# Designing a minibinder for a DUF5069 protein

The target is a DUF5069 domain-containing protein from Verrucomicrobiota.

Target sequence: MSTTLEYKDLTKEAPRSPRERLGGYILLARAIDKGRATLAGKNGEYHFDCPLDNYLFGFKEVKGADVKALLEKGATDEEIVAWFNTNGATKTPEEIAEFGKNVEGYRPYDDPEKRDWFVGEATKSGLDPAKVTLFDWLEVDDKQSYQS

Starting binder sequence: QEIENYSYEELIEKAKEYINRLKNLAPELDEDDYKELYNIFQSALEIEDRPSFIRLLKAGREHFNKTMSRMFQ

In silico complex, binder last:
């Protein structure tokens, strides 16, 4: 098992955007950053294997624990993509792209169970909650978490 | 609408609203988070003192919102 683990210190800078694709997989780059930081004890307020990460893990029918095990072994981004391509549920490039469009378009304002929480958070971030997606808010919240 | 301005009946309806929302969110929530939040709102329903009801509802709302934020970060 590798003893050298490169990680982004999430107490000092944000993980990659939820929109960033890695091997076509939305959310994966972000989840990797959170997982690496978690193993180093530097995840800050971020939570690997949270419900957001599990949109992707559920889509591929893989477990966060398996992804964490890969990260423990020092797997690179490319090695993790290769693992996703060959493990869990088989998905076509078209299915992967459609999944990405669907999760990227998610609007908590339109979800009655999350709407008032999202109104509060988006408003605090200076956004109109009726006009933004979850990912729009996450990118702004990430940036604001490390300003002043 | 500010909770401080709720009638006692409105406070009851708000607590029940949170309980219903928790039941709908249960598949997405960690079991310990669900139980903790559920107990807060159920305990509020047993309070007859309006200021105490408001205080517990506000604490429950704050805890609920923190739990929601953790789901996405």

None of these binders has been made or tested; structures and binding effects alike are predictions.

## 1. Positions 64 and 70

What happens if we swap phenylalanine 64 to histidine and arginine 70 to valine in the binder's third helix? Computed binding goes down sharply. Arg70 originally rests against target His47, while Phe64 only grazes target Glu113. The mutant cannot be placed reliably, so contacts offer no explanation. The starting design remains the parent, our best so far.

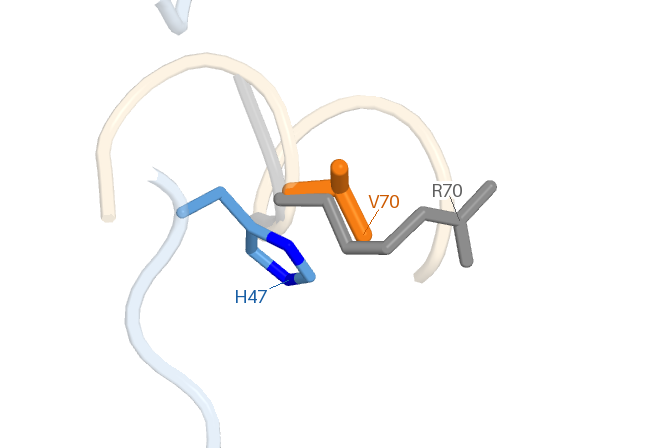
Arginine 70 to valine near His47, with the old side chain gray, the new one orange and the target blue. These views use one predicted model apiece and draw its polar contacts as dashes; a bond that most other predictions lack is treated as absent in the text.

## 2. Positions 21, 71, 72 and 73

How about arginine 21 to glutamine, methionine 71 to tryptophan, phenylalanine 72 to serine and glutamine 73 to alanine? This mutant comes out far behind in the prediction, with no dependable binding geometry. The parent's Phe72 nestles among target Leu52, Lys114, Trp117 and Leu134, so losing that ring is one plausible cause.

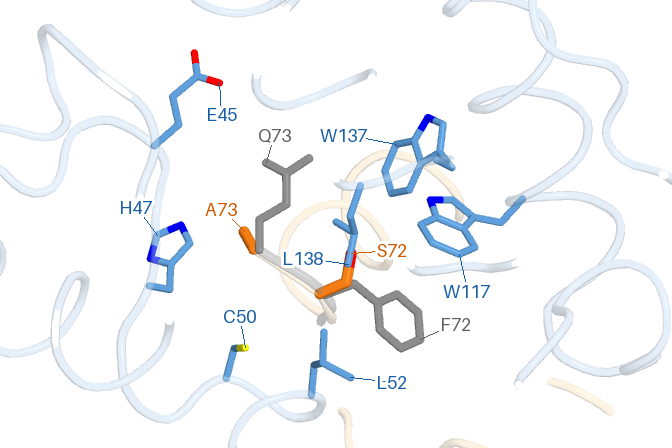
Glutamine 73 to alanine and phenylalanine 72 to serine, near target His47, Leu52 and Trp117.

## 3. Positions 21 and 69

What do you expect from arginine 21 to tyrosine and serine 69 to lysine? Predicted affinity is higher, and this becomes the parent. In the first helix, Tyr21 lies against target Pro112 and Glu113, giving up arginine's salt bridge to Asp116 and hydrogen bond to Glu113. Where serine hydrogen-bonded to target Trp117, Lys69 runs along Trp117 and Trp137 and pairs with Glu121 and Asp141. A hydrocarbon stem with a positive tip seems suited to that aromatic, acidic patch, though either swap could drive the gain.

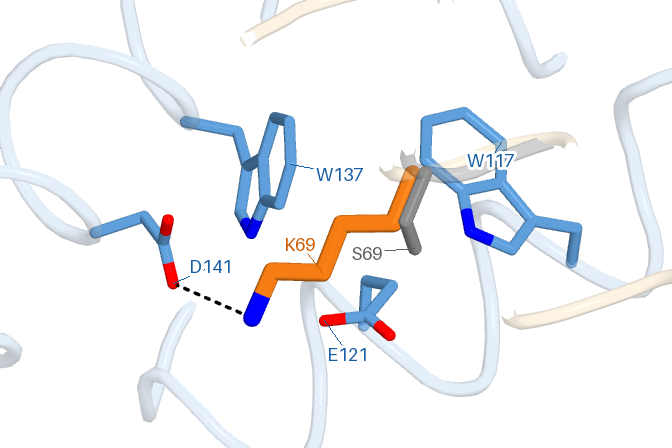
Serine 69 to lysine, among target Trp117, Glu121, Trp137 and Asp141.

## 4. Positions 21, 65, 69 and 71

Where do tyrosine 21 to arginine, asparagine 65 to serine, lysine 69 to arginine and methionine 71 to arginine take us? They are predicted to destabilize the complex greatly. Arg21 regains target Asp116 and Arg69 keeps lysine's salt bridges, but Ser65 leaves target Trp117 for Glu121, and Arg71 puts a charge against the target's nonpolar Pro51. Charge pairing apparently cannot offset the other changes.

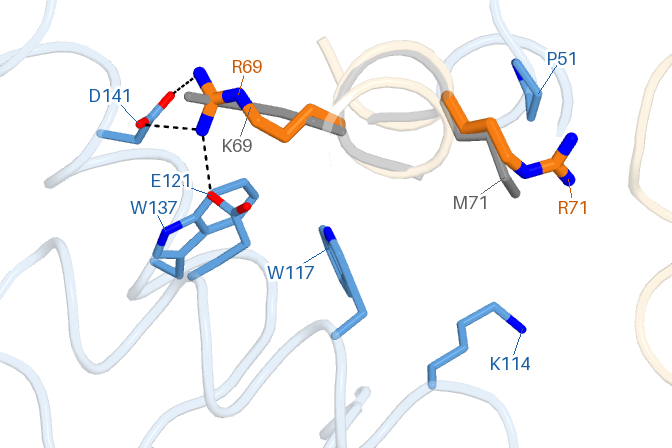
Lysine 69 and methionine 71, each to arginine, near target Pro51, Glu121 and Asp141.

## 5. Positions 21, 28, 69 and 73

And if we combine tyrosine 21 to glutamine, glutamate 28 to threonine, lysine 69 to methionine and glutamine 73 to phenylalanine? The mutant is expected to be a much weaker binder. Phe73 adds packing against target Trp137 and Leu138, but Gln21 makes little contact, Thr28 loses the salt bridge to target Lys114, and Met69 packs without lysine's charge. The missing salt bridges may be part of the cost.

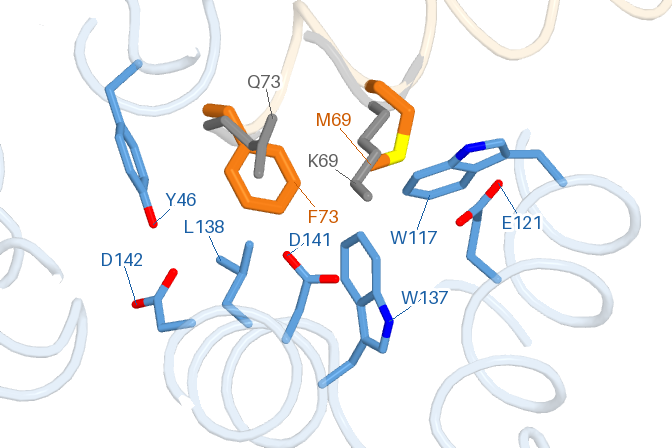
Glutamine 73 to phenylalanine and lysine 69 to methionine, near target Tyr46, Glu121 and Trp137.

## 6. Positions 68 and 73

Which way do methionine 68 to isoleucine and glutamine 73 to lysine move things? Computed binding goes up, and both swaps carry forward. Ile68 covers target Lys114 and Trp117 as methionine did. At the binder's tail, Lys73 keeps the backbone hydrogen bonds to target Lys34 and His47 and turns a hydrogen bond with Asp141 into a salt bridge. That pairing may help, although binder Lys69 gives up its own bridge to Asp141.

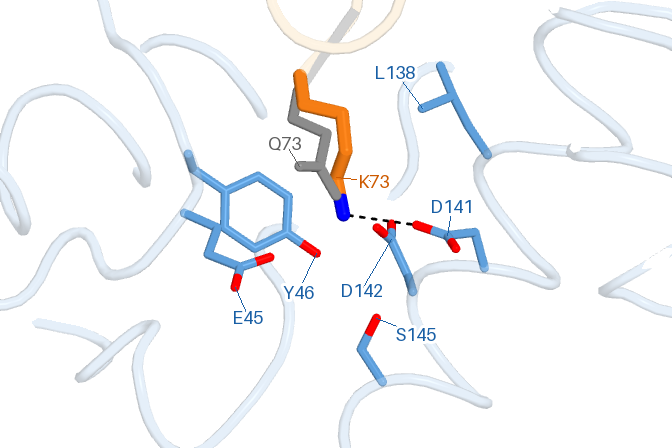
Glutamine 73 to lysine, near target Tyr46, Asp141 and Asp142.

## 7. Positions 14, 18, 24 and 68

What follows from lysine 14 to tyrosine, tyrosine 18 to arginine, asparagine 24 to valine and isoleucine 68 to leucine? The mutant comes out ahead in the prediction and becomes the parent. The salt bridge to target Asp116 passes from position 14 to Arg18, and binder Glu17 no longer sits near that aspartate, possibly easing repulsion. Val24 touches target Glu113 without asparagine's hydrogen bond, while Leu68 keeps isoleucine's partners. No single swap can claim the credit.

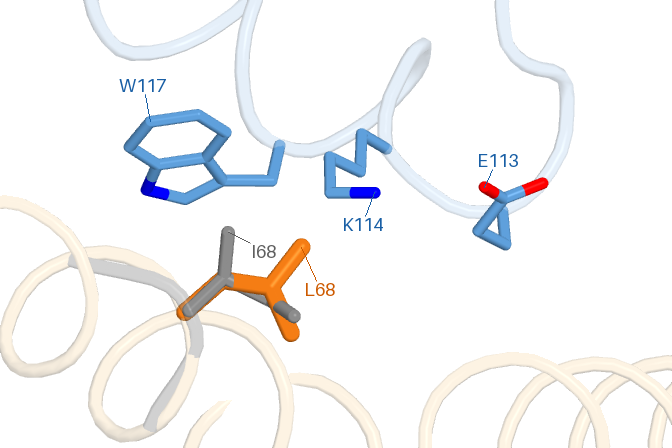
Isoleucine 68 to leucine, beside target Glu113, Lys114 and Trp117.

## 8. Positions 68 and 71

How does the parent take leucine 68 to glycine and methionine 71 to glutamate? Predicted affinity is far lower, and no trustworthy complex emerges. Glycine removes the side chain covering target Lys114 and Trp117 and may loosen the helix. Glutamate is probably a poor substitute for methionine against target Pro51.

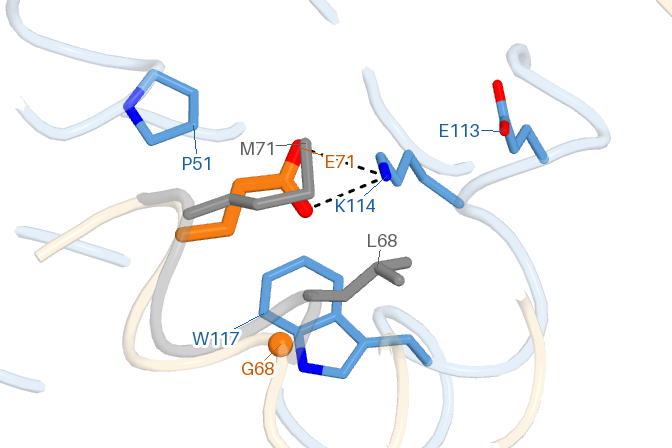
Methionine 71 to glutamate and leucine 68 to glycine, near target Pro51, Lys114 and Trp117.

## 9. Positions 25 and 69

What about leucine 25 to lysine with lysine 69 to isoleucine? Computed binding goes down steeply, and the binder's placement is uncertain. The parent's Leu25 leans on target Glu113 and Lys114, so a lysine there might meet a like charge. Isoleucine also cannot reproduce Lys69's salt bridge to target Glu121.

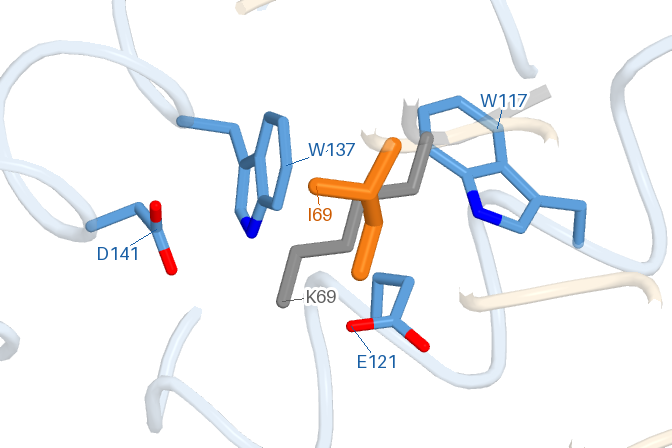
Lysine 69 to isoleucine, near target Trp117, Glu121 and Trp137.

## 10. Positions 18 and 64

How would you call arginine 18 to lysine and phenylalanine 64 to tyrosine? Predicted affinity is about the same, and the parent stays. Lys18 loses the salt bridge to target Asp116, while Tyr64 gains a hydrogen bond to the backbone of target Glu113. The effects may cancel, or both may be small.

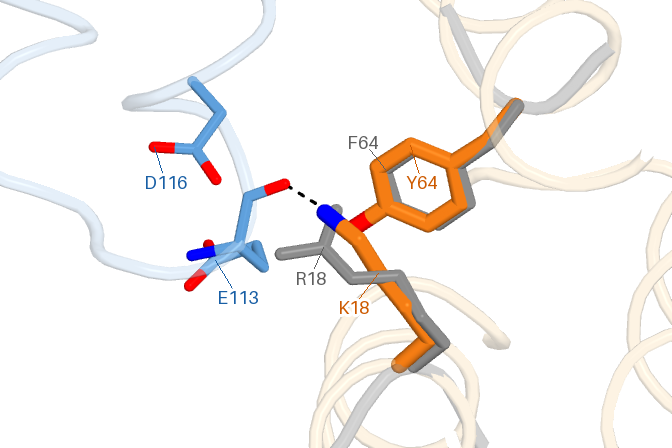
Arginine 18 to lysine and phenylalanine 64 to tyrosine, beside target Glu113 and Asp116.

## 11. Positions 68 and 69

What comes of leucine 68 to phenylalanine and lysine 69 to glutamate? The pair is predicted to destabilize the complex severely. Phe68 retains leucine's partners, but Glu69 abandons target Trp117, Glu121 and Trp137 and ends up near the target's negatively charged Glu45. The charge reversal is the likelier culprit, though it is not tried alone.

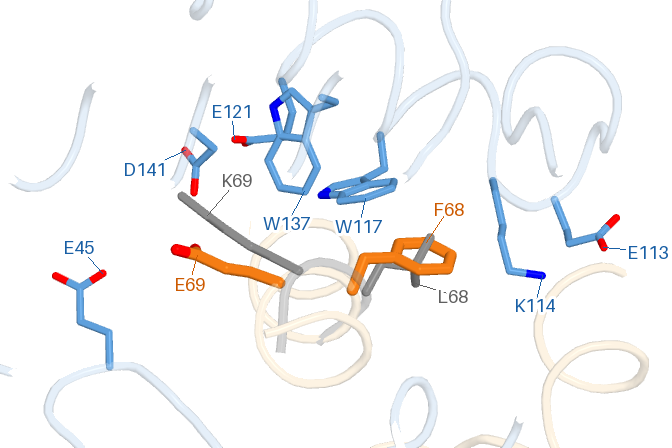
Lysine 69 to glutamate and leucine 68 to phenylalanine, near target Glu45, Trp117 and Glu121.

## 12. Positions 25 and 64

What if we swap leucine 25 to valine and phenylalanine 64 to glycine? The prediction puts this mutant far behind. The shorter Val25 no longer reaches target Lys114 and only brushes Glu113, and binder Leu68 also slips off Lys114. Phe64 had little target contact to lose, so any cost from glycine may lie in the binder's own fold.

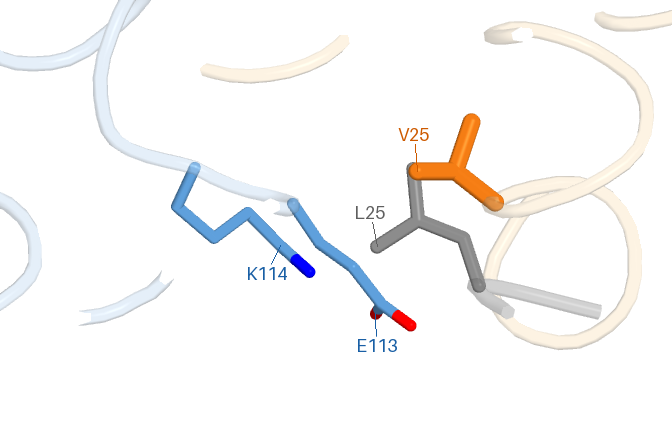
Leucine 25 to valine, beside target Glu113 and Lys114.

## 13. Positions 21, 69, 71 and 73

How do tyrosine 21 to tryptophan, lysine 69 to histidine, methionine 71 to arginine and lysine 73 to isoleucine fare together? A much weaker binder is expected. His69 and Ile73 still find packing partners, but the salt bridges to target Glu121 and Asp141 disappear, and Arg71 loses the backbone hydrogen bond to target Leu52. Packing alone seems insufficient here.

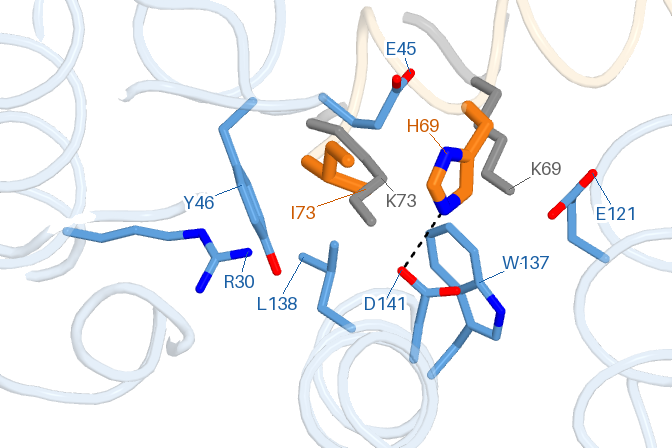
Lysine 73 to isoleucine and lysine 69 to histidine, near target Tyr46, Glu121 and Asp141.

## 14. Positions 70 and 72

What is your guess for arginine 70 to glutamate and phenylalanine 72 to tyrosine? Computed binding hardly moves, so we keep the parent. Glu70 rests on target His47 as arginine did, suggesting that charge matters little there. Tyr72 preserves the ring's contacts with target Lys114, Trp117 and Leu134, adding contact with Leu52 and a hydrogen bond to Lys114.

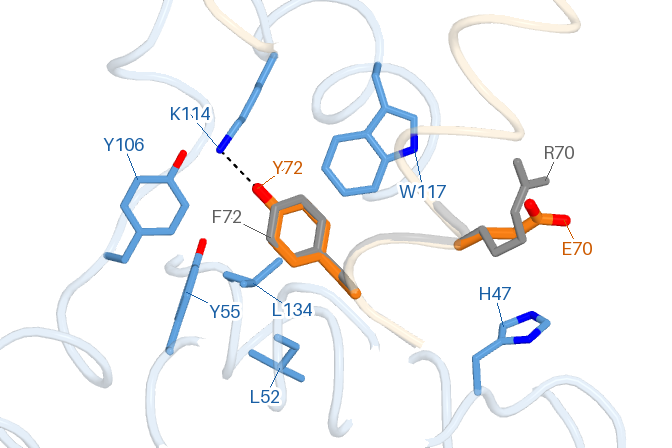
Phenylalanine 72 to tyrosine and arginine 70 to glutamate, near target His47, Lys114 and Trp117.

## 15. Positions 64, 68, 71 and 73

Where do we land with phenylalanine 64 to tyrosine, leucine 68 to tyrosine, methionine 71 to alanine and lysine 73 to glutamate? Predicted affinity is much lower, with no reliable arrangement of the complex. Tyr64 appeared tolerable earlier, so suspicion falls elsewhere: Glu73 could repel target Asp141, Ala71 offers little to target Pro51, and Tyr68 may crowd leucine's site.

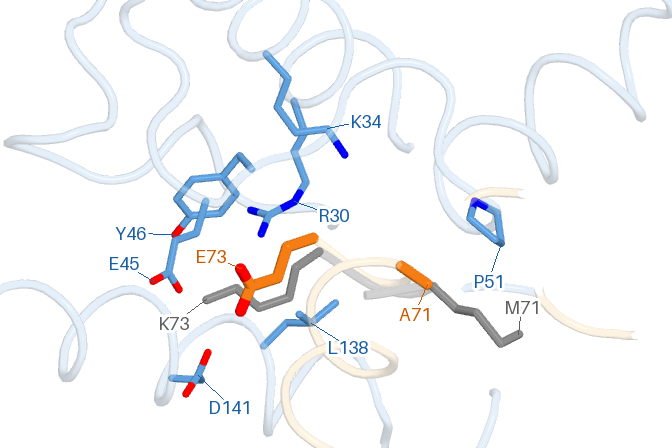
Lysine 73 to glutamate and methionine 71 to alanine, near target Lys34, Pro51 and Asp141.

## 16. Positions 70 and 72

What do arginine 70 to glycine and phenylalanine 72 to valine do? Computed binding goes down a long way. Gly70 scarcely meets target His47, and Val72 stays in the hydrophobic pocket but loses target Lys114. Farther away, binder Arg18 parts from target Asp116. Since glutamate and tyrosine were tolerated at these positions, lost bulk or a less stable helix may be responsible.

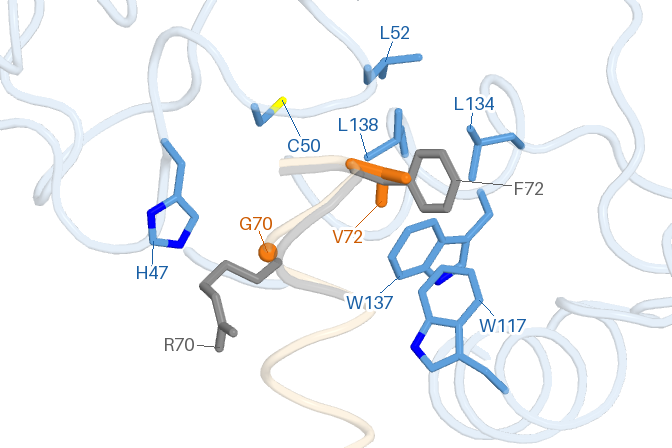
Phenylalanine 72 to valine and arginine 70 to glycine, near target His47, Trp117 and Leu134.

## What this target wants

The best design is mutant 7, which comes out far ahead of the start in the prediction. It carries Tyr14, Arg18, Tyr21, Val24, Leu68, Lys69 and Lys73.

Final sequence: QEIENYSYEELIEYAKERINYLKVLAPELDEDDYKELYNIFQSALEIEDRPSFIRLLKAGREHFNKTLKRMFK

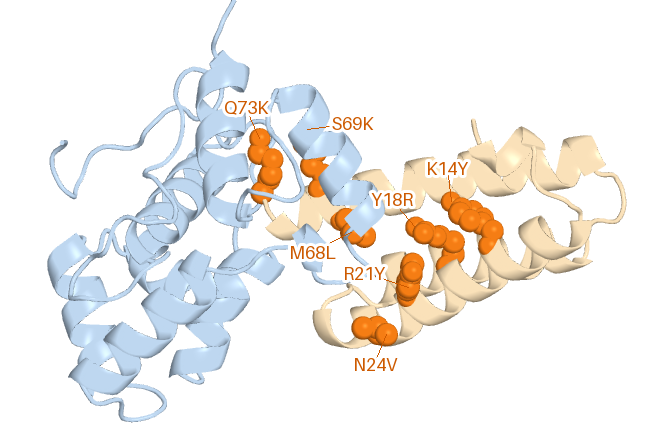
The final complex, with the target pale blue, the binder pale orange and side chains that differ from the start as orange spheres.

Because swaps always come in groups, preferences at single positions are inferences. Along the binder's third helix and tail, the predictions favor lysines at 69 and 73, facing target Glu121 and Asp141, and an aromatic ring at 72 against Trp117 and Leu134. They also favor leucine or isoleucine at 68, methionine at 71, and intact backbone hydrogen bonds from positions 65, 71 and 73.

On the first helix, the favored set is Arg18 opposite target Asp116, Tyr21 and Leu25 over the target loop from Pro112 to Lys114, and Glu28 paired with that lysine.

The predictions argue against neutral or acidic replacements for Lys69 and Lys73, charge at 25 or 71, a small side chain at 72, and glycine in the third helix.